Mutations in an antibody Fv directed at a fungal glutaredoxin

The target is a glutaredoxin from a fungus of the saccharomyceta. Its site combines several helices with adjoining loops and presents both hydrophobic and charged side chains.

Target sequence: MSEETKKAIHEAVTSAPVVLFMKGTPEAPACGFSRATIQILGQQGVDPAKFAAYNVLEDPDLRTGIKEYSDWPTIPQLYVSSEFVGGCDIIMSMAQSGELAEVLEKANALVPEEEEPAKGESAKEEPTKEEKA

Starting Fv: VH: EVQLVESGGGLVQPGGSLRLSCAASGFTFSLFWMSWVRQAPGKGLEWVANIDNLWGDTYYLDSLKGRFTISRDNAKNSLYLQMNSLRAEDTAVYYCARIGGDLGDALDPWGQGTLVTVSS VL: DIQMTQSPSSLSASVGDRVTITCRASQGIYDELAWYQQKPGKAPKLLLYATSYLHSGVPSRFSGSGSGTDFTLTISSLQPEDFATYYCQQWDGNRVTFGQGTKVEIK

This is the structural model for those sequences.
């Protein structure tokens, strides 16, 4: 991979708190695994202002280079806080375990909540007294 | 150990119905797309159907659409293929397989297959 | 649908030979091709994925190359256990297509 391509990839990886290299775009994913990854990120509440997506189908140097950059041979690839997290199967597993939410929260990448849960708190949009039993 | 075990094959008359099952173990079934692939005696591999894990979207070989239905039960770690209006050309070994997104859309592992014979 | 065409349909070779099998897609599939080995009476076994990546446990004499529409599986030194039928495969995110297969026979 050329030094120019490596620099461009590094800039892309650092361009936002959450960066996805995918087939197609978030509005028109070109494969089921890219579609699943976008939907998982949406369900987790990723802030659109904190998210950037790169369509590898439009850029052969990027497609080849990102696999070398991460040492991961498949697309999609998720980066959070400029660190490679995984491909589609890993992201699905992390979403089910709750680990993905923790990683995204530490990156300050989630849509802010406008209401607080009840208790030492003034609830605004949701449960009170919590929420609970 | 990751395993897929098909069952439900057998001899059936033309126009009949049969339901195949695939029992999965050794991995988190609900995280993966699943596939059915068949192979007629002495012939090559022919894809039958896929089902995704999140939305339950299904995809079929065009010639089988309307006759075959793929489904899954994540609570039972099981994949199914309902085959209706069976014809002699449906005679094949039917394999289930797991699709790994991180394996470049490859099928791994495969079950050992179950034979369906459609004959009068 | 994307059609996959393998060549040759069969070949005869001796132990130690270099064997080359080709697969052509009817439209571009980038590097998203898998290769399978199948022995009589057995399920197919994944050899390579993403064109050139060896699956776990696959010997290094197997290699893959290509991009776009033209792909090659190479066995650098054929062994007795390599006599089998080989299939290429693509998945466009919806539908799966296999090549028609290539039977490798011992001379």
């Amino acid at each position: 991979m050329s030094e120019e391509t490596k620099k461009a990839i590094h800039e892309a990886v650092t361009s936002a708190p959450v960066v996805l290299f995918m087939k197609g775009t978030p509005e028109a994913p070109a494969c089921g695994f890219s579609r699943a990854t976008i939907q998982i990120l949406g369900q987790q509440g990723v802030d659109p202002a904190k998210f950037a997506a790169y369509n590898v189908l439009e850029d052969p140097d990027l497609r080849t280079g990102i696999k070398e950059y991460s040492d991961w041979p498949t697309i999609p690839q998720l980066y959070v806080s400029s660190e490679f997290v995984g491909g589609c199967d890993i992201i699905m597993s992390m979403a089910q375990s709750g680990e993905l939410a923790e990683v995204l929260e530490k990156a300050n990448a989630l849509v802010p909540e406008e209401e607080e849960p009840a208790k030492g708190e003034s609830a605004k949009e949701e449960p009170t007294k919590e929420e609970k039993a | 150990e990751v395993q897929l075990v098909e069952s439900g094959g057998g001899l059936v008359q033309p126009g009949g119905s049969l339901r195949l099952s695939c029992a999965a173990s050794g991995f988190t079934f609900s995280l993966f797309w699943m596939s059915w692939v068949r192979q007629a005696p002495g012939k090559g591999l022919e894809w039958v159907a896929n089902i995704d894990n999140l939305w339950g979207d299904t995809y079929y070989l065009d010639s089988l659409k309307g006759r075959f239905t793929i489904s899954r039960d994540n609570a039972k770690n099981s994949l199914y293929l309902q085959m209706n209006s069976l014809r002699a050309e449906d005679t094949a070994v039917y394999y289930c397989a797991r699709i790994g997104g991180d394996l470049g859309d490859a099928l791994d592992p495969w079950g050992q297959g179950t034979l369906v014979t459609v004959s009068s | 649908d994307i059609q996959m065409t393998q060549s040759p349909s069969s070949l005869s070779a001796s132990v130690g030979d270099r064997v080359t099998i080709t697969c052509r897609a009817s439209q571009g599939i980038y590097d998203e091709l898998a290769w399978y080995q199948q022995k009589p009476g057995k399920a197919p076994k994944l050899l390579l994925y993403a064109t050139s990546y060896l699956h776990s446990g696959v010997p290094s004499r197997f290699s893959g190359s290509g991009s776009g529409t033209d792909f090659t599986l190479t066995i650098s030194s054929l062994q007795p256990e390599d006599f089998a039928t080989y299939y290429c495969q693509q998945w466009d995110g919806n539908r799966v297509t296999f090549g028609q297969g290539t039977k490798v026979e011992i001379k």

Numbering is sequential along each chain; antibody residues are marked VH or VL, and unmarked residues are the target's. Initially, the VH loops cover Phe33, Arg35, Met92 and the segment from Gly87 to Ile90, while VL reaches Lys23, Arg63, Lys67 and Pro73. All structures, and all gains, losses and neutral effects, are computed rather than measured. Each step mutates the reference, the best design so far, and its mutations are carried forward only if the variant replaces it.

Step 1 changes VH asparagine 53 to valine, leucine 54 to tryptophan and glycine 101 to tryptophan, and VL glutamate 32 to phenylalanine. The set is expected to hurt greatly. No reliable pose emerges. The tryptophans may crowd Ala36, Ile40 and Asp89, and phenylalanine cannot keep the salt bridges to Lys23 and Arg63.

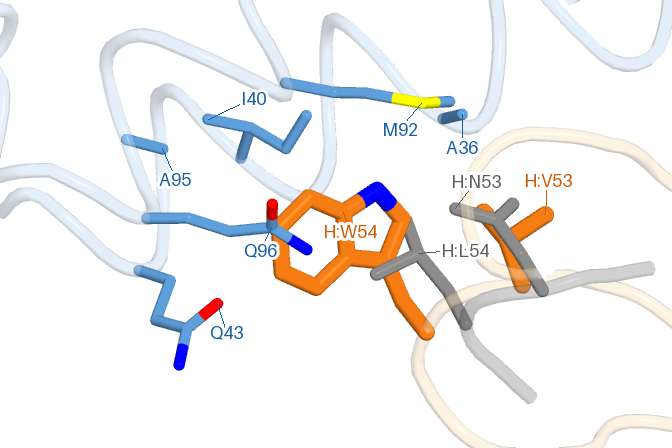
VH leucine 54 to tryptophan and asparagine 53 to valine near Ala36, Ile40 and Met92, with old side chains gray, new ones orange and target residues blue. In every panel, a dashed line is a polar contact in that particular model; the description keeps to bonds found in a majority of the models.

Step 2 combines VH glycine 104 to arginine with VL tyrosine 30 to leucine and tyrosine 53 to glutamine, and is expected to hurt badly. The pose is uncertain. Arginine may not fit where glycine grazed Thr74, and the aromatic rings against Arg63 and Pro73 are removed.

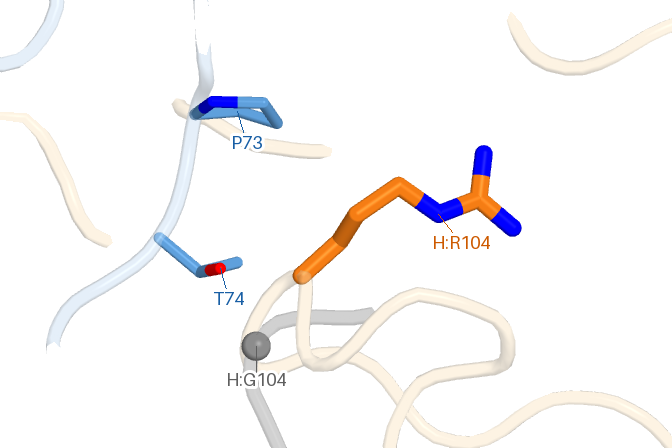
VH glycine 104 to arginine beside Pro73 and Thr74.

Step 3 makes VH tryptophan 33 to phenylalanine, aspartate 52 to glutamate and asparagine 53 to serine, plus VL asparagine 94 to aspartate. These mutations are expected to help, and give the new reference. The smaller ring still rests against Gly32 and Phe33. However, VH 52 loses its Arg35 salt bridge, VH 53 loosens from Met92 and VL 94 has no stable partner, so the contacts do not explain the gain.

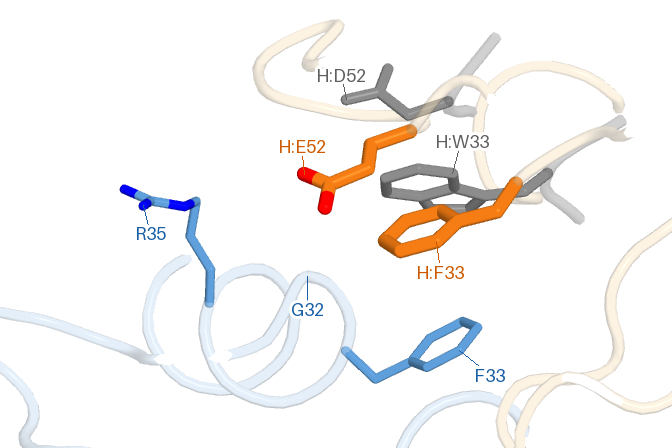
VH tryptophan 33 to phenylalanine and aspartate 52 to glutamate near Gly32, Phe33 and Arg35.

In step 4, VH aspartate 102 to tryptophan, VH leucine 103 to tyrosine and VL tyrosine 53 to methionine are expected to hurt severely. The complex cannot be modelled with confidence. VH Asp102 had hydrogen bonded to the backbone of Cys88, Asp89 and Ile90, an arrangement that probably suits a small carboxylate and that tryptophan cannot reproduce.

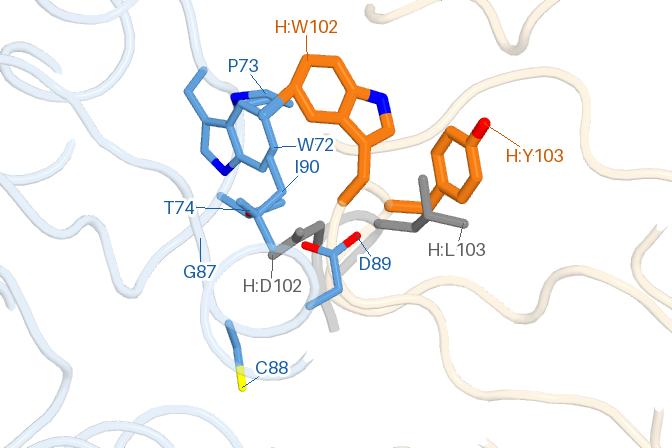
VH aspartate 102 to tryptophan and leucine 103 to tyrosine near Trp72, Thr74 and Gly87 to Ile90.

Step 5 introduces VH leucine 31 to asparagine, VH tryptophan 55 to glutamine and VL tyrosine 30 to glutamate. The combination is expected to help and becomes the reference. VH Asn31 keeps the Met92 contact and adds a hydrogen bond to Gln96, while VL Glu30 forms a salt bridge with Arg63. VH Gln55 leaves Arg35 but stays against Gln39. Better matching of these polar target residues may account for the gain.

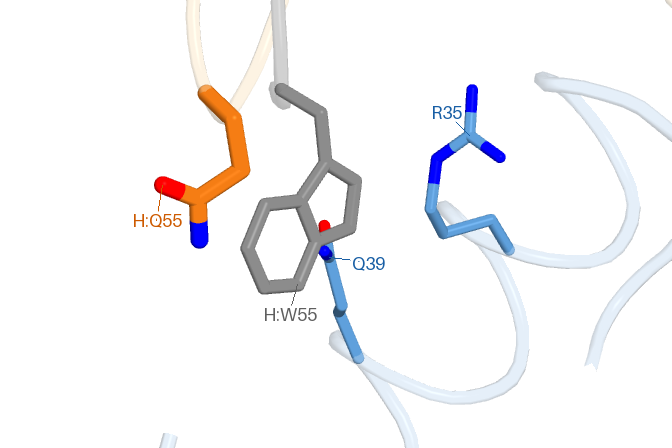
VH tryptophan 55 to glutamine beside Arg35 and Gln39.

Step 6 changes VH asparagine 31 to leucine, phenylalanine 32 to tyrosine, phenylalanine 33 to tryptophan and glutamate 52 to aspartate. Together they are expected to hurt considerably. The Gln96 hydrogen bond disappears, VH 32 moves from Asp89 to Phe33, and the tryptophan only brushes Gly32 and Phe33. VH Glu52, which bridges to Arg35 in the current reference, gives way to a shorter acid with no stable contact.

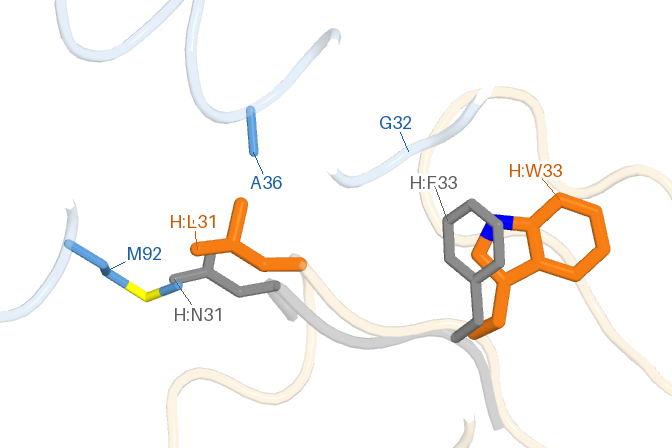
VH asparagine 31 to leucine and phenylalanine 33 to tryptophan near Gly32, Ala36 and Met92, with the old binder superimposed on the new pose.

In step 7, VH leucine 54 to isoleucine, aspartate 57 to arginine and aspartate 105 to glycine are expected to help greatly. This variant takes over as the reference. Isoleucine keeps leucine's contacts with Ala36, Gln39, Ile40 and Met92, arginine lies against Arg35 despite their like charges, and glycine nearly releases Phe33. New bonds appear elsewhere: VH Gln55 to Gln39, VL Asp94 to Arg35, and VL Gly93 to Gly32 through their backbones. Removing an acid beside the hydrophobic Phe33 may let the loops settle, though no mutation is isolated.

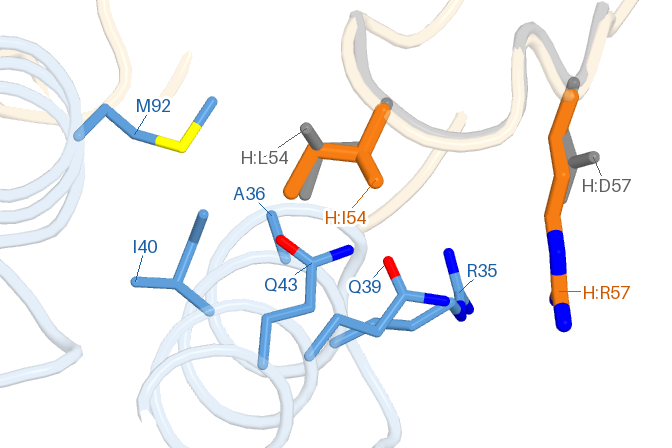
VH leucine 54 to isoleucine and aspartate 57 to arginine near Arg35, Ala36, Gln39 and Ile40.

Step 8, with VH serine 53 to arginine, arginine 57 to lysine and aspartate 102 to arginine, is expected to hurt heavily. VH Arg53 gains contact with Met92, and lysine keeps a positive charge near Arg35. VH Arg102 loses the side-chain hydrogen bonds to the backbone of Cys88 to Ile90. Those bonds seem to outweigh any repulsion between the original aspartate and Asp89.

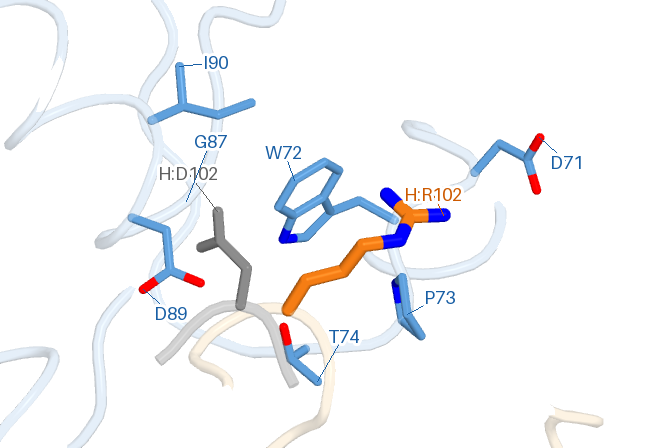
VH aspartate 102 to arginine near Trp72, Thr74, Asp89 and Ile90.

Step 9 makes VH isoleucine 54 to valine and arginine 57 to aspartate, with VL tyrosine 53 to lysine and valine 96 to phenylalanine. Little change is expected, and the reference stands. Valine retains isoleucine's contacts, lysine still meets Pro73, and VL 96 has no stable partner either way. VH Asp57 only skims Arg35, which suggests that arginine is not essential here.

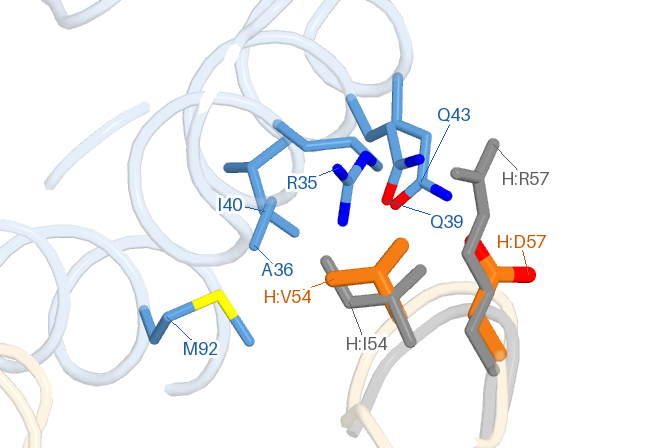
VH isoleucine 54 to valine and arginine 57 to aspartate near Arg35, Ala36 and Ile40.

Step 10 combines VH isoleucine 54 to leucine, tyrosine 59 to valine and glycine 101 to arginine, and is expected to hurt sharply. The arginine gains a salt bridge with Asp89, but VH 54 loses Ile40 and VH 59 loses its hydrogen bond to Arg35. The bonds to Gln39, Gly32 and Arg35 gained in step 7 also vanish, so the added bulk may displace neighbouring loops.

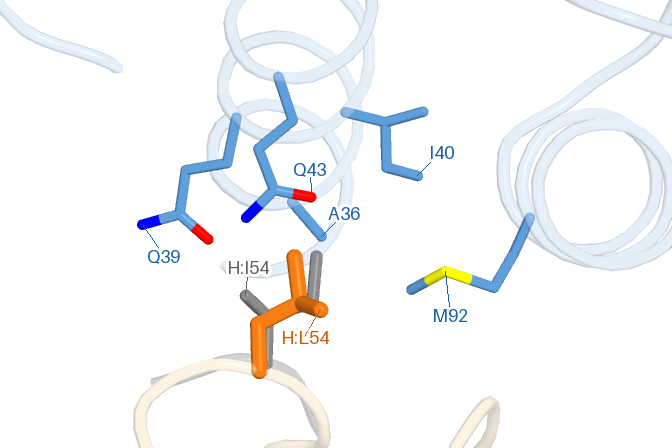
VH isoleucine 54 to leucine among Ala36, Gln39, Ile40 and Met92.

Step 11 introduces VH glutamate 52 to glutamine and serine 53 to glutamate, and VL tyrosine 53 to phenylalanine and aspartate 92 to tyrosine. This set is expected to hurt. The salt bridge from VH 52 to Arg35 becomes a neutral hydrogen bond, and VH Tyr59 lets go of the same arginine. The other mutated positions keep much the same contacts, making weaker pairing with Arg35 a plausible cause.

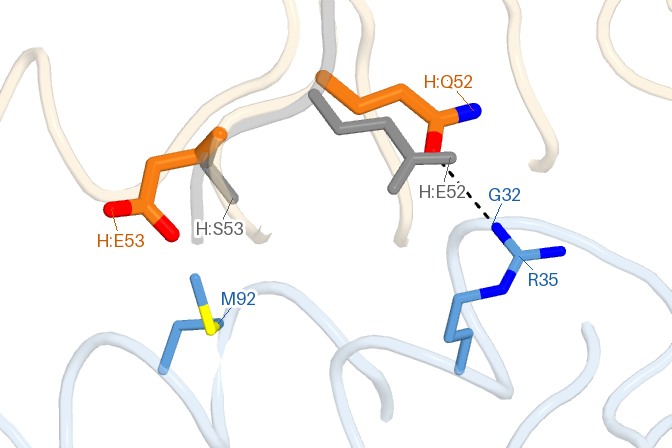
VH glutamate 52 to glutamine and serine 53 to glutamate near Gly32, Arg35 and Met92.

In step 12, VH threonine 28 to glutamine, asparagine 31 to histidine, phenylalanine 32 to lysine and isoleucine 99 to valine are expected to hurt substantially. Histidine preserves a hydrogen bond to Gln96, whereas VH 28 loses its own. Lysine exchanges ring packing at Asp89 for hydrogen bonds to that residue's backbone and to Ser93, and valine still touches Phe33. The added bonds apparently do not compensate as VH Ile54 leaves Met92 and VL Asp94 leaves Arg35.

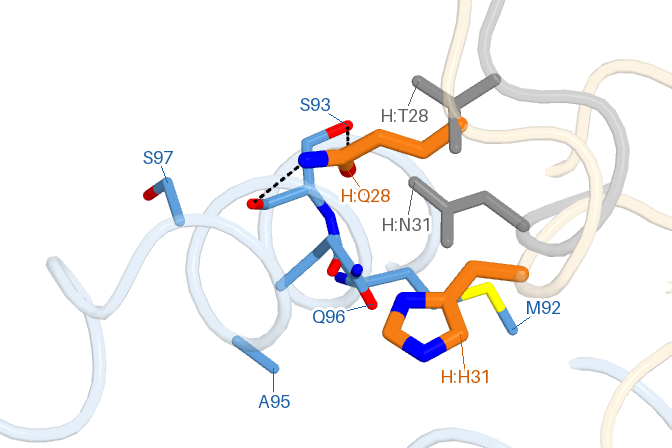
VH asparagine 31 to histidine and threonine 28 to glutamine near Met92, Ser93 and Gln96.

Step 13 changes VH glutamine 55 to asparagine, glycine 101 to threonine and glycine 104 to threonine, and VL aspartate 31 to tryptophan. It is expected to hurt a great deal. Asparagine still bonds to Gln39, and the threonines add contacts with Phe33, Cys88, Asp89 and Thr74. However, tryptophan trades the Lys67 salt bridge mainly for packing, VH Asp102 loses its backbone bond to Thr74, and VL Asp94 parts from Arg35. Filling the glycine positions may distort CDR-H3.

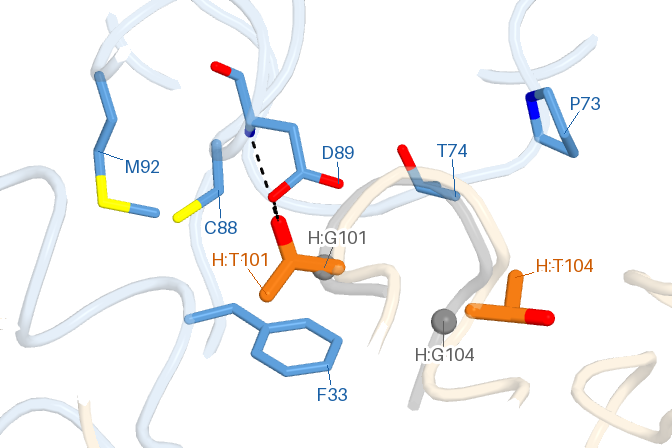
VH glycine 101 to threonine and glycine 104 to threonine near Phe33, Thr74 and Asp89.

Step 14 makes VH glutamine 55 to histidine, isoleucine 99 to leucine and glycine 105 to phenylalanine, which are expected to hurt markedly. No dependable pose is found. A ring in place of glycine may crowd Phe33, where VH Ile99 already sits, and histidine may not reproduce the Gln39 hydrogen bond.

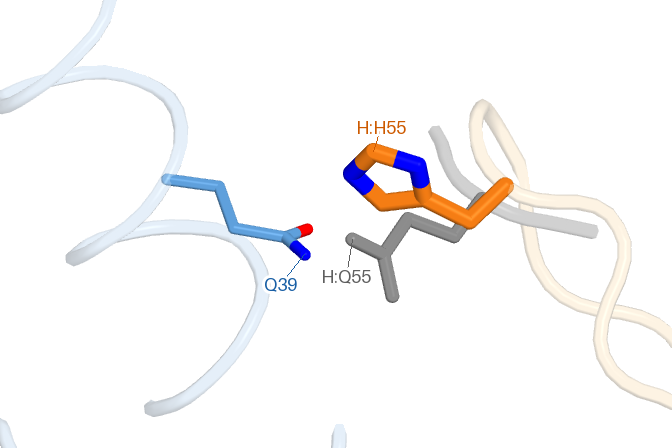
VH glutamine 55 to histidine beside Gln39, with the variant superimposed on the earlier design's pose.

Step 15 joins VH serine 53 to asparagine and isoleucine 54 to leucine with VL glutamate 30 to tyrosine and tryptophan 91 to phenylalanine. The expected effect is neutral, so the reference is kept. Leucine retains isoleucine's contacts, and VL Phe91 holds Phe33 while losing Cys31. VL Tyr30 hydrogen bonds to Thr64 and the Pro60 backbone, perhaps offsetting the lost salt bridges to Arg63.

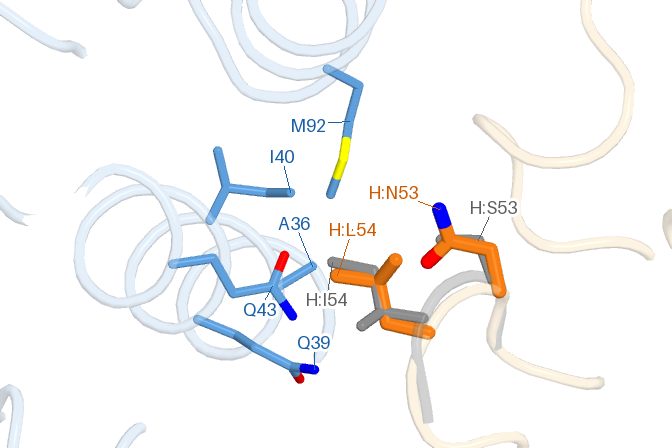
VH isoleucine 54 to leucine and serine 53 to asparagine near Ala36, Ile40 and Met92.

In step 16, VH asparagine 31 to glutamate, VH aspartate 102 to glycine and VL aspartate 31 to threonine are expected to hurt strongly. VH 31 loses its hydrogen bond to Gln96, and VL 31 its salt bridge to Lys67, although VL Glu30 and Glu32 take up that lysine. VH Gly102 keeps only a backbone bond to Asp89. Since both larger and smaller replacements accompany losses, the carboxylate itself probably matters.

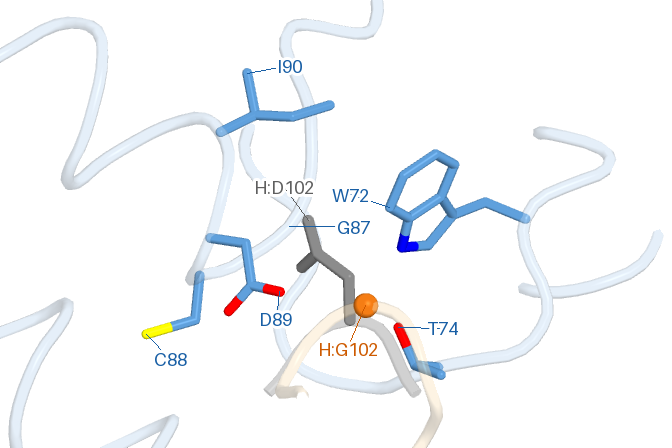
VH aspartate 102 to glycine near Trp72, Thr74 and Gly87 to Ile90.

Step 17 combines VH phenylalanine 33 to leucine, glutamate 52 to glutamine and isoleucine 54 to valine, and is expected to hurt by a wide margin. The pose shifts. Leucine loses Ala36, valine leaves Ile40 and Met92, glutamine again reduces the Arg35 salt bridge to a hydrogen bond, and VH Gln55 separates from Gln39. Valine was tolerated in step 9, so the other mutations, or the combination, are the likelier cause.

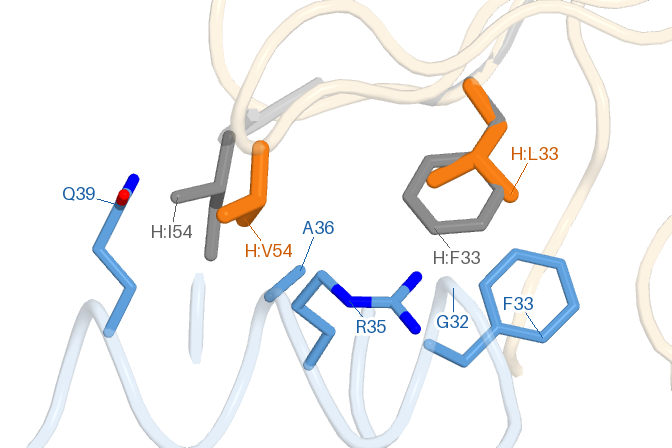
VH phenylalanine 33 to leucine and isoleucine 54 to valine near Phe33, Ala36 and Gln39, with the old binder superimposed on the new pose.

The best design overall is that of step 7, carrying the mutations of steps 3, 5 and 7. Its interface is modelled with confidence, and it is predicted to bind far better than the starting Fv.

Final Fv: VH: EVQLVESGGGLVQPGGSLRLSCAASGFTFSNFFMSWVRQAPGKGLEWVANIESIQGRTYYLDSLKGRFTISRDNAKNSLYLQMNSLRAEDTAVYYCARIGGDLGGALDPWGQGTLVTVSS VL: DIQMTQSPSSLSASVGDRVTITCRASQGIEDELAWYQQKPGKAPKLLLYATSYLHSGVPSRFSGSGSGTDFTLTISSLQPEDFATYYCQQWDGDRVTFGQGTKVEIK

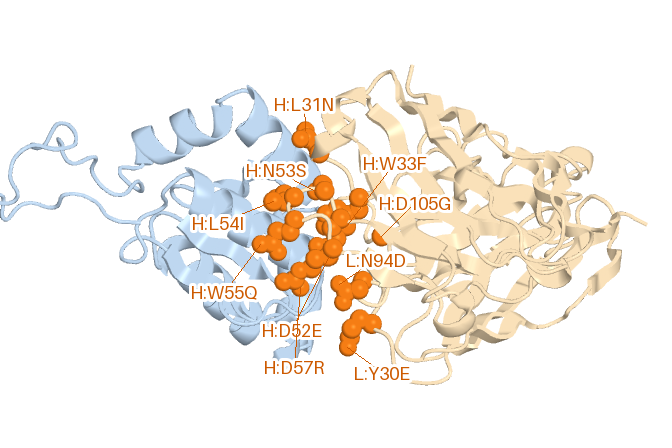
The final complex, with the target pale blue, the binder pale orange and side chains that differ from the start as orange spheres.

Although no mutation is tested alone, the predictions favor a compact CDR-H3, with VH Asp102 against the backbone of Cys88 to Ile90 and glycines at VH 101, 104 and 105. They favor hydrophobic cover of the target's Phe33 by VH Phe33, VH Ile99 and an aromatic at VL 91, and an aliphatic side chain at VH 54 against Ala36, Ile40 and Met92. Arg35 is best matched by VH Glu52, VH Tyr59 and VL Asp94, and the basic patch of Lys23, Arg63 and Lys67 by acids at VL 31 and 32. VH Thr28, Asn31 and Gln55 supply polar partners for Gln96 and Gln39, while VH 57, VL 30 and VL 53 appear more tolerant. The predictions argue against replacing VH Asp102, filling the CDR-H3 glycines, neutralizing VH Glu52, or adding local contacts at the cost of the surrounding bonds.